The binder covered a surface of helices and loops on the conserved phage C-terminal domain-containing protein of Periweissella fabaria. One stretch of this surface offered backbone groups and small polar side chains for hydrogen bonding, while another presented methionine and tyrosine among basic residues.

The target sequence was: MNSEQSTDRNQEACTQIITHLNAKTGRRYNPKAISTRKLLNARLQEGYQVEDFIKVIDTKVSHWLNDEKYNMYLRPGTLFGAKFDNYINENVSNSDKRNGSCSDEEVWYE

The starting design was a 68-residue minibinder: SILDILEKADSEEAFDIFIALMDAIDQAEEISSEEIEEIIRVLQILGEKNPEVRPLADEYIDVLSSDD

Backbone model:
């Protein structure tokens, strides 16, 4: 009940996150790599959710993918390491996460 | 030796070696303690050879060292 379920969930999250990174960058990072799992597990334990990682990937890909100098930073070691909090705050994603102000504009038209 | 090769590498060669090393680290499902120590030593040398490598090499050193 304790660790086995948590481990399976974390690995599913790692796979989802790295699959997204690979799709966005055209690279083939291994979601089972020990370095990658250490980073993602640490961020997940801090309370971040998969969607947070997806947003960071999308933002940094938009900034760096076509940059000859910075495209090498589009990898797990830099995206999800010590500067992950900085990248998250660039998006302000928690404060903009689907707050109720958008519900009027999502009105279903009859 | 590998250290002799690294010592003679120019900045462009160090960059290429570094990219290959990161690719290997990013694929490895297991890395022994001895391998970690060797990789960290190599990362330090490559960062000295190429300033563009140094910031990313330092982040990989942190990841490999943070097993504790």
């Amino acid at each position: 009940m304790n660790s086995e379920q948590s481990t399976d969930r974390n690995q599913e999250a790692c796979t989802q996150i790295i699959t997204h990174l690979n799709a966005k960058t055209g690279r083939r990072y291994n979601p089972k790599a020990i370095s990658t799992r250490k980073l993602l597990n640490a961020r997940l334990q801090e309370g971040y959710q998969v969607e947070d990682f997806i947003k960071v990937i999308d933002t940094k890909v938009s900034h760096w993918l076509n940059d000859e100098k910075y495209n090498m930073y589009l990898r797990p070691g830099t995206l999800f390491g010590a500067k992950f909090d900085n990248y998250i705050n660039e998006n302000v994603s928690n404060s903009d996460k689907r707050n109720g102000s958008c519900s009027d504009e999502e009105v279903w038209y009859e | 030796s590998i250290l002799d090769i690294l010592e003679k590498a120019d900045s462009e060669e160090a960059f290429d070696i570094f990219i290959a090393l990161m690719d290997a680290i990013d694929q490895a499902e297991e890395i022994s303690s001895e391998e970690i120590e060797e990789i960290i030593r190599v990362l330090q040398i490559l960062g000295e050879k190429n300033p563009e490598v140094r910031p990313l090499a330092d982040e990989y050193i942190d990841v490999l060292s943070s097993d504790d």

Nothing here was measured: the structures were predicted, and every judgement about binding was inferred from them.

At the start, the binder's second helix laid Phe15 and Ile19 against target Met72 and surrounded target Arg75 with Met22, Asp23 and Asp26. Binder Gln27 and the following loop ran along the target from Arg28 to Ile34, and the fourth helix contributed Leu56, Tyr60 and Val63. Each trial introduced mutations into the best design so far, the incumbent.

The first trial, M22A/E52D, ranked better and became the incumbent. Binder Met22 had rested against target Arg75, which alanine hardly reached. In a binder loop, Asp52 kept the glutamate's marginal contacts with target Lys69 and Met72 but lost the one with Tyr73. These diminished contacts did not explain the gain.

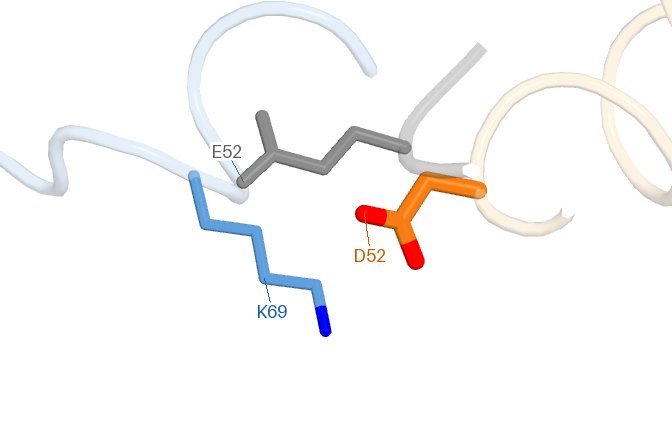
E52D is shown near target Lys69, with the old side chain gray, the new one orange and the target blue. Only one of the repeated predictions is pictured each time, with dashes for its possible hydrogen bonds; the text goes by what most predictions agree on, which may be fewer bonds.

With D26R/E29L, the design ranked far lower and was discarded. Binder Asp26 had lain against target Tyr29 and formed a salt bridge with Arg75, while binder Glu29 had hydrogen-bonded to target Asn30 and touched Lys32. The variant could not be placed reliably. Removing two acids and adding an arginine probably suited this basic surface poorly, although neither mutation was tested alone.

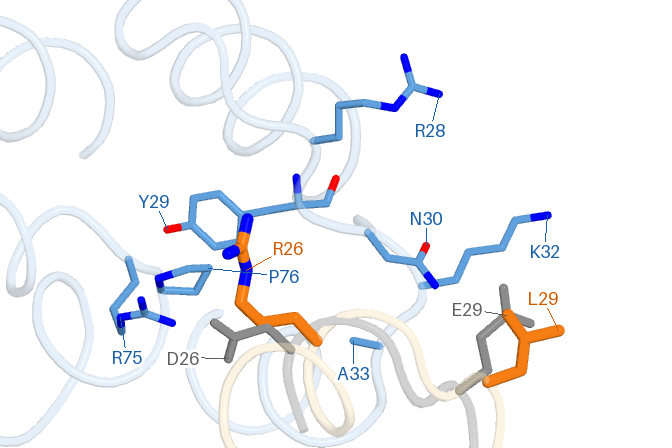
D26R/E29L is overlaid on the earlier pose, near target Tyr29, Asn30, Lys32 and Arg75.

E59A/D68N came out ahead in the prediction and was kept. In the binder's fourth helix, Glu59 gave up a hydrogen bond to the backbone of target Ala82, and alanine settled against target Thr78. The binder's terminal residue 68 made no persistent contact in either form, suggesting, without proving, that the smaller residue 59 mattered more.

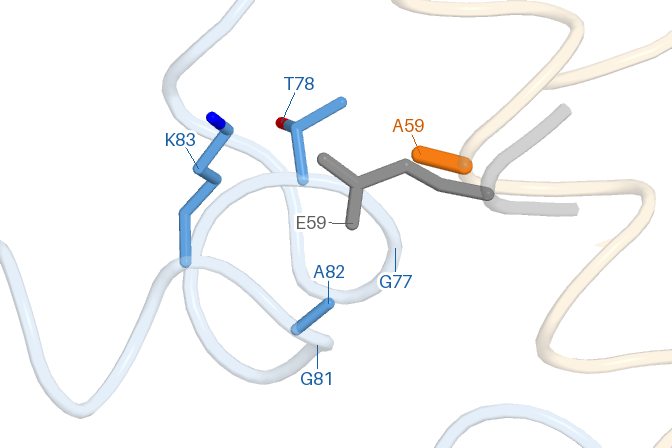
E59A is shown with target Thr78 and Ala82.

The next trial, I31A/D52F, ranked worse and was not retained. Shortening binder Ile31 removed its nonpolar contact with target Ile34. Binder Asp52, which by now formed a salt bridge with target Lys69, became a ring lying against Lys69, Tyr70 and Tyr73. The added aromatic surface apparently did not repay the two losses.

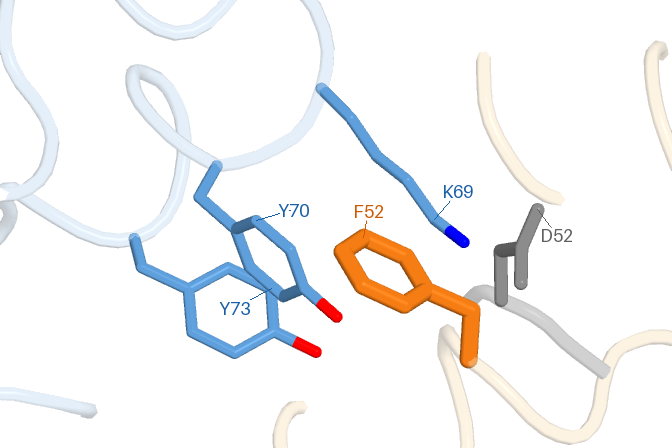
D52F is shown with target Lys69, Tyr70 and Tyr73.

Under I19M/E30D/A59L the modelled interface deteriorated, and the incumbent stood. Binder residue 19 still met target Met72, and binder residue 30 still only grazed target Ile34. Leucine at 59 reached target Lys83 as well as Thr78, so an additional contact was no guarantee of a better design.

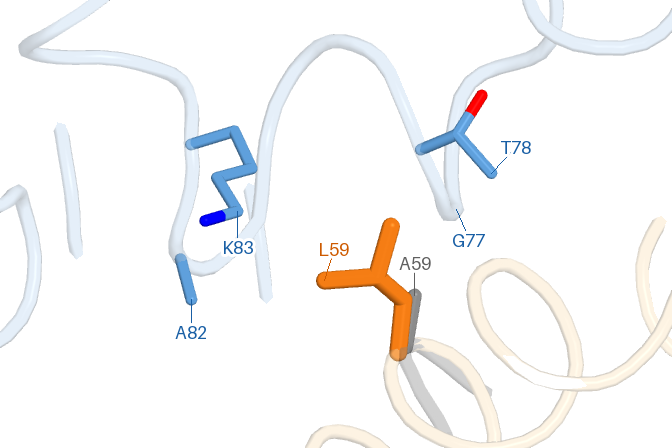
A59L is shown with target Thr78 and Lys83.

Q27H/V63Q ranked far worse and was dropped. Histidine preserved the hydrogen bonds of binder Gln27 to target Arg28 and Asn30, and added packing against Asn30. Glutamine at binder position 63 stayed against target Leu39, but exchanged packing on Ser35 for a hydrogen bond and lost the backbone bond to Lys38. A longer, polar residue may have fitted poorly there, though the histidine could also have been responsible.

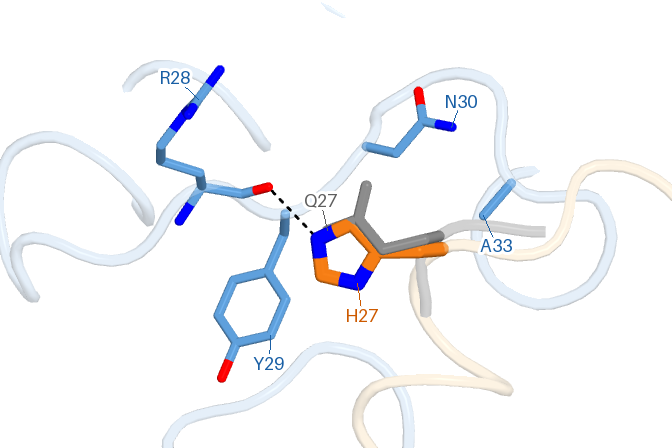
Q27H is shown with target Arg28, Tyr29 and Asn30.

A59I, tried alone, came out far behind in the prediction. Whereas binder Ala59 had sat against target Thr78, isoleucine met Gly77 instead. A bulky, branched side chain probably kept the helix from seating closely, a reading consistent with the earlier glutamate and leucine. Alanine stayed.

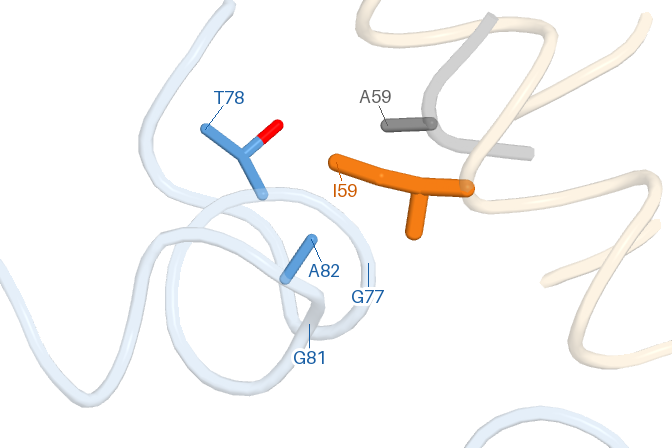
A59I is shown with target Gly77 and Thr78.

The single mutation F15K ranked higher and was carried forward. Lysine, whose stem is nonpolar, lay against target Met72 as phenylalanine had. Elsewhere, binder Tyr60 gained a hydrogen bond to the backbone of target Gly77, and binder Ile19 lost its packing on Met72. The benefit may have come from a small resettling of the interface.

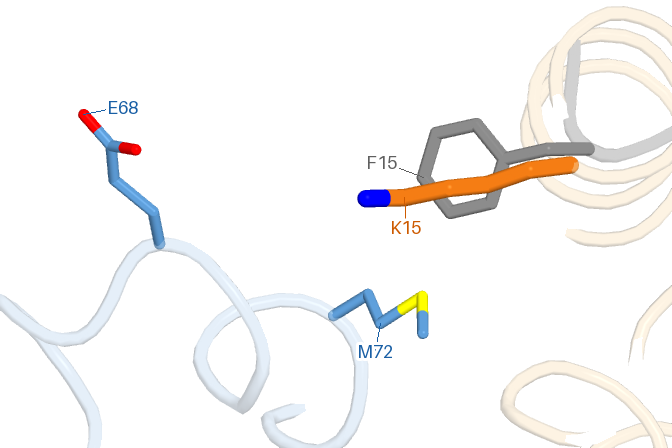
F15K is shown with target Glu68 and Met72.

With F18G/I19L/L56V the modelled interface improved, giving a new incumbent. Binder Leu19 restored packing on target Met72, while the shorter Val56 held target Met72 and Tyr73 but released Thr78. Binder residue 18 had no lasting contact before or after. Binder Asp52 gained packing on target Lys69 and a backbone hydrogen bond to Tyr73, which binder Pro55 now also touched, although binder Val63 lost packing on target Lys38. The credit could not be divided among the three mutations.

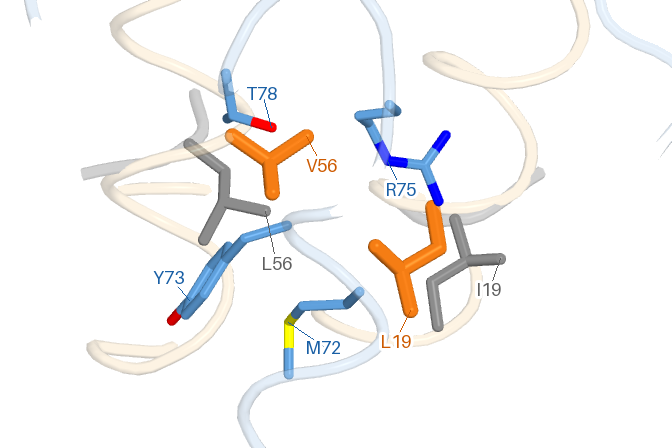
L56V and I19L are shown with target Met72, Tyr73, Arg75 and Thr78.

L19I/A22F left the ranking about level and was not adopted. Isoleucine still met target Met72, and phenylalanine lay against target Arg75, as alanine by then did. Binder Ile25, Val56 and Ala59 lost contacts with target Ser35, Met72 and Thr78, respectively, at no evident net cost.

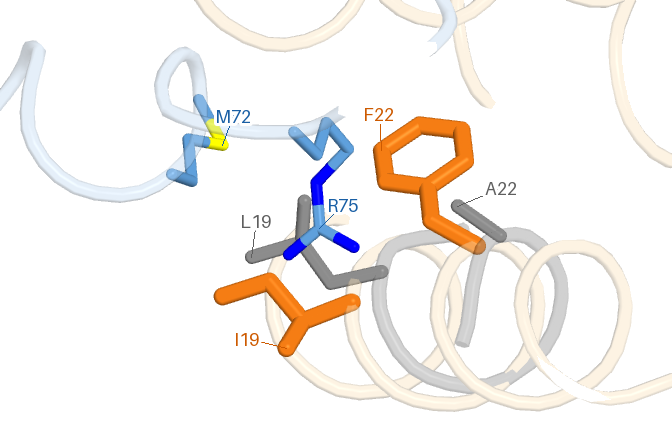
L19I/A22F is shown with target Met72 and Arg75.

A28V ranked about the same as the incumbent, which remained in place. This binder loop residue bonded to target Ile34 backbone to backbone, an interaction available to either side chain. New packing of binder Asp26 on target Pro76, and of binder Val63 on target Lys38, brought no clear advantage.

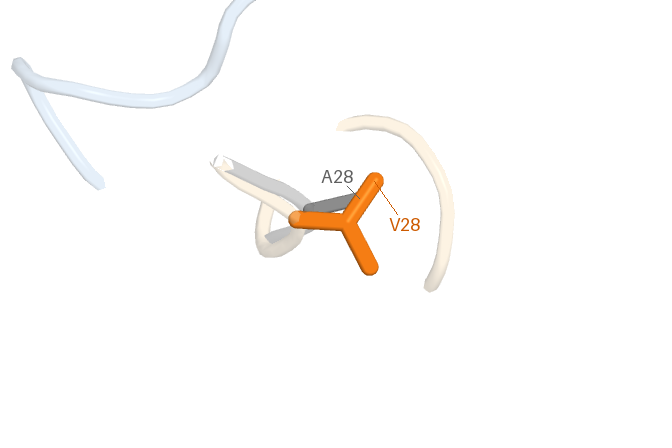
A28V is shown with no target residue near enough to draw.

K15D/E29N fell far behind in the prediction and was set aside. Binder residue 15 only brushed target Met72 in either form. Binder Asn29 kept the hydrogen bond to target Asn30 and gained a backbone bond to Arg37, but no longer lay against Lys32. Losing an acid beside that lysine may have been costly, as in the second trial, although the charge reversal at 15 could have contributed.

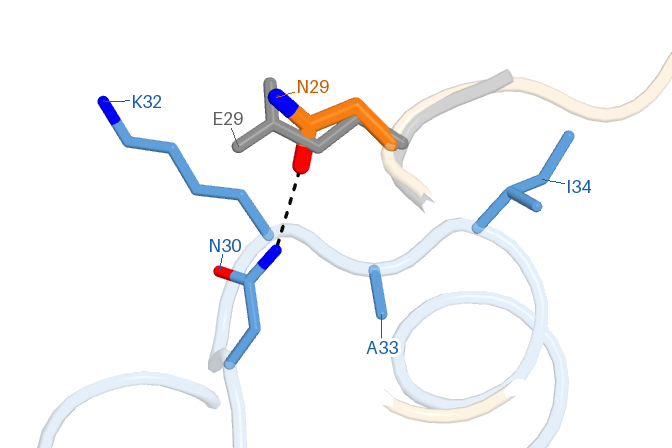
E29N is shown with target Asn30 and Lys32.

The E30V/A59L variant ranked lower and was not kept. Binder residue 30 remained at the fringe of target Ile34, while Leu59 touched target Ala82 in addition to Thr78. The result again suggested that there was little room to spare at position 59.

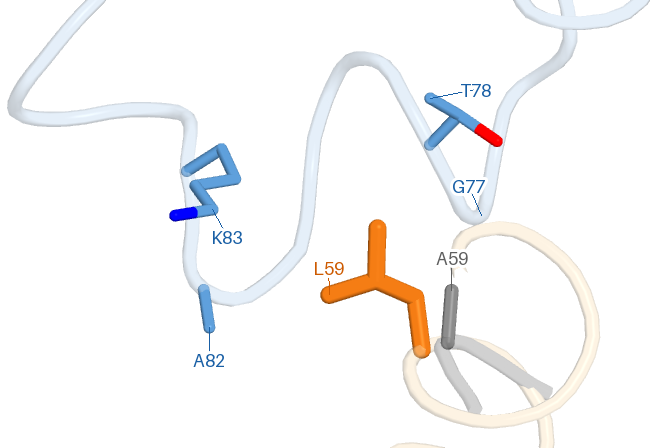
A59L is shown with target Thr78 and Ala82.

After A22W/I25T the modelled interface deteriorated sharply, leaving the incumbent unchanged. Tryptophan still contacted target Arg75, and threonine kept the backbone hydrogen bond to target Ser35. Target Met72 changed partners, from binder Val56 to Val53. These modest shifts did not account for so large a loss. Since phenylalanine had been tolerated at 22, either the still larger tryptophan or the polar threonine might have disturbed the helix.

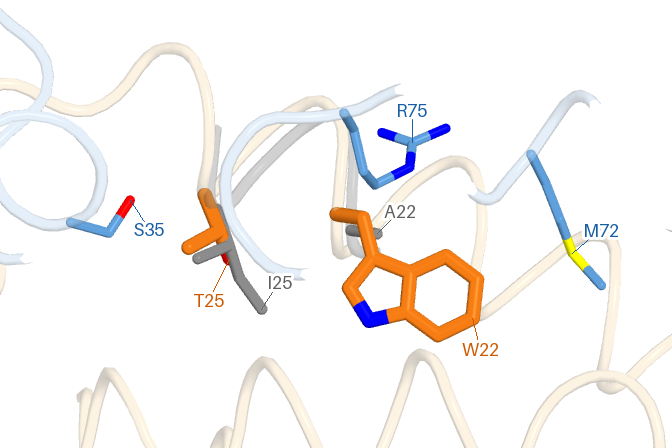
A22W/I25T is shown with target Ser35, Met72 and Arg75.

A59P/Y60K ranked worse and was rejected. Binder Tyr60 had lain against target Arg75 and Gly77 and hydrogen-bonded to the latter's backbone, whereas lysine only skimmed Ser35 and Gly77. Proline, which tends to distort helices, met target Gly77 in place of Thr78. Binder residues 55, 56 and 63 gained contacts while 22, 25 and 52 lost them, suggesting a shifted fit that either mutation could have caused.

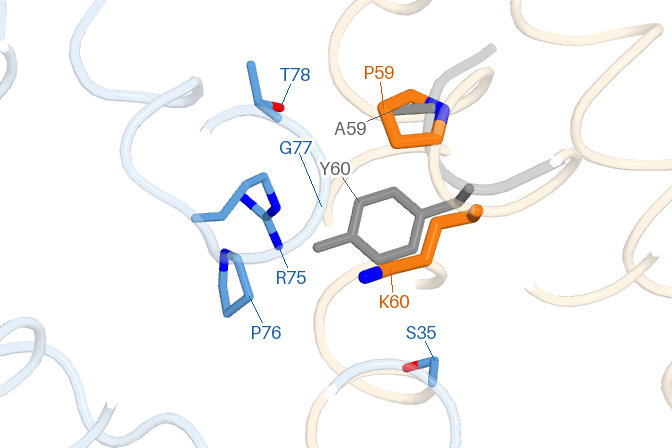
A59P/Y60K is shown with target Ser35, Arg75, Gly77 and Thr78.

V56T came out roughly even in the prediction, so valine stayed. Threonine, similar in shape but more polar, made only glancing contact with target Met72, Tyr73, Arg75 and Thr78, and binder Asp52 lost its packing on target Lys69. Close nonpolar packing at 56 therefore seemed dispensable.

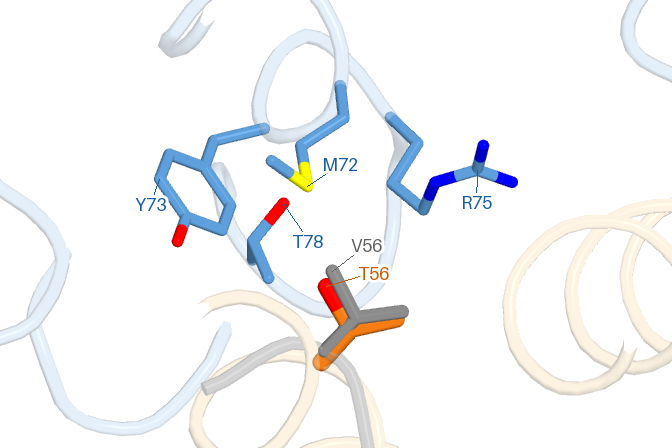
V56T is shown with target Met72 and Tyr73.

The best design overall came from the ninth trial and carried F15K/F18G/I19L/M22A/E52D/L56V/E59A/D68N. It ranked far better than the start, and its interface was predicted with confidence.

Its sequence was: SILDILEKADSEEAKDIGLALADAIDQAEEISSEEIEEIIRVLQILGEKNPDVRPVADAYIDVLSSDN

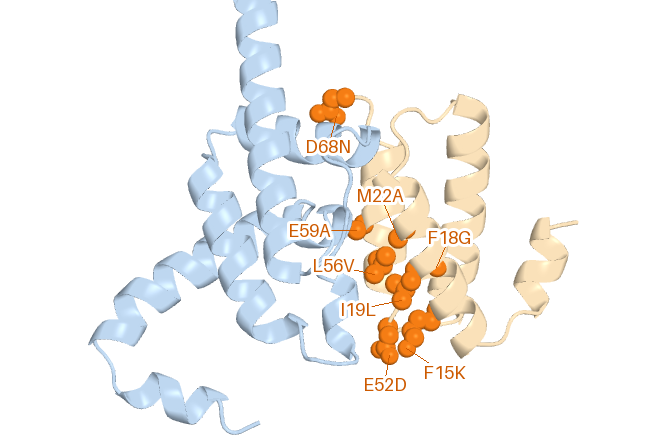
The final complex is shown with the target pale blue, the binder pale orange and the mutated side chains as orange spheres.

Taken together, the predictions favored a binder that answered the target's basic residues with acids: Asp23 and Asp26 at target Arg75, Asp52 at target Lys69, and Glu29 beside target Asn30 and Lys32. Moderately sized nonpolar groups supplied the packing, with binder Leu19 and Val56 on target Met72, Pro55 and Val56 on target Tyr73, Ile31 on target Ile34, and Val63 on target Leu39. The backbone of binder residues 25, 27 and 28 supplied hydrogen bonds, as did binder Ser66 at target Lys38. Against target Gly77 and Thr78, the favored arrangement was a small Ala59 beside an aromatic, hydrogen-bonding Tyr60, and at binder position 15 lysine was preferred to phenylalanine.

The clearest thing to avoid was bulk at binder position 59. On the less direct evidence of combined mutations, the predictions also disfavored removing the acids at 26, 29 or 52, giving up Ile31 or Tyr60, pairing tryptophan at 22 with threonine at 25, and pairing histidine at 27 with glutamine at 63.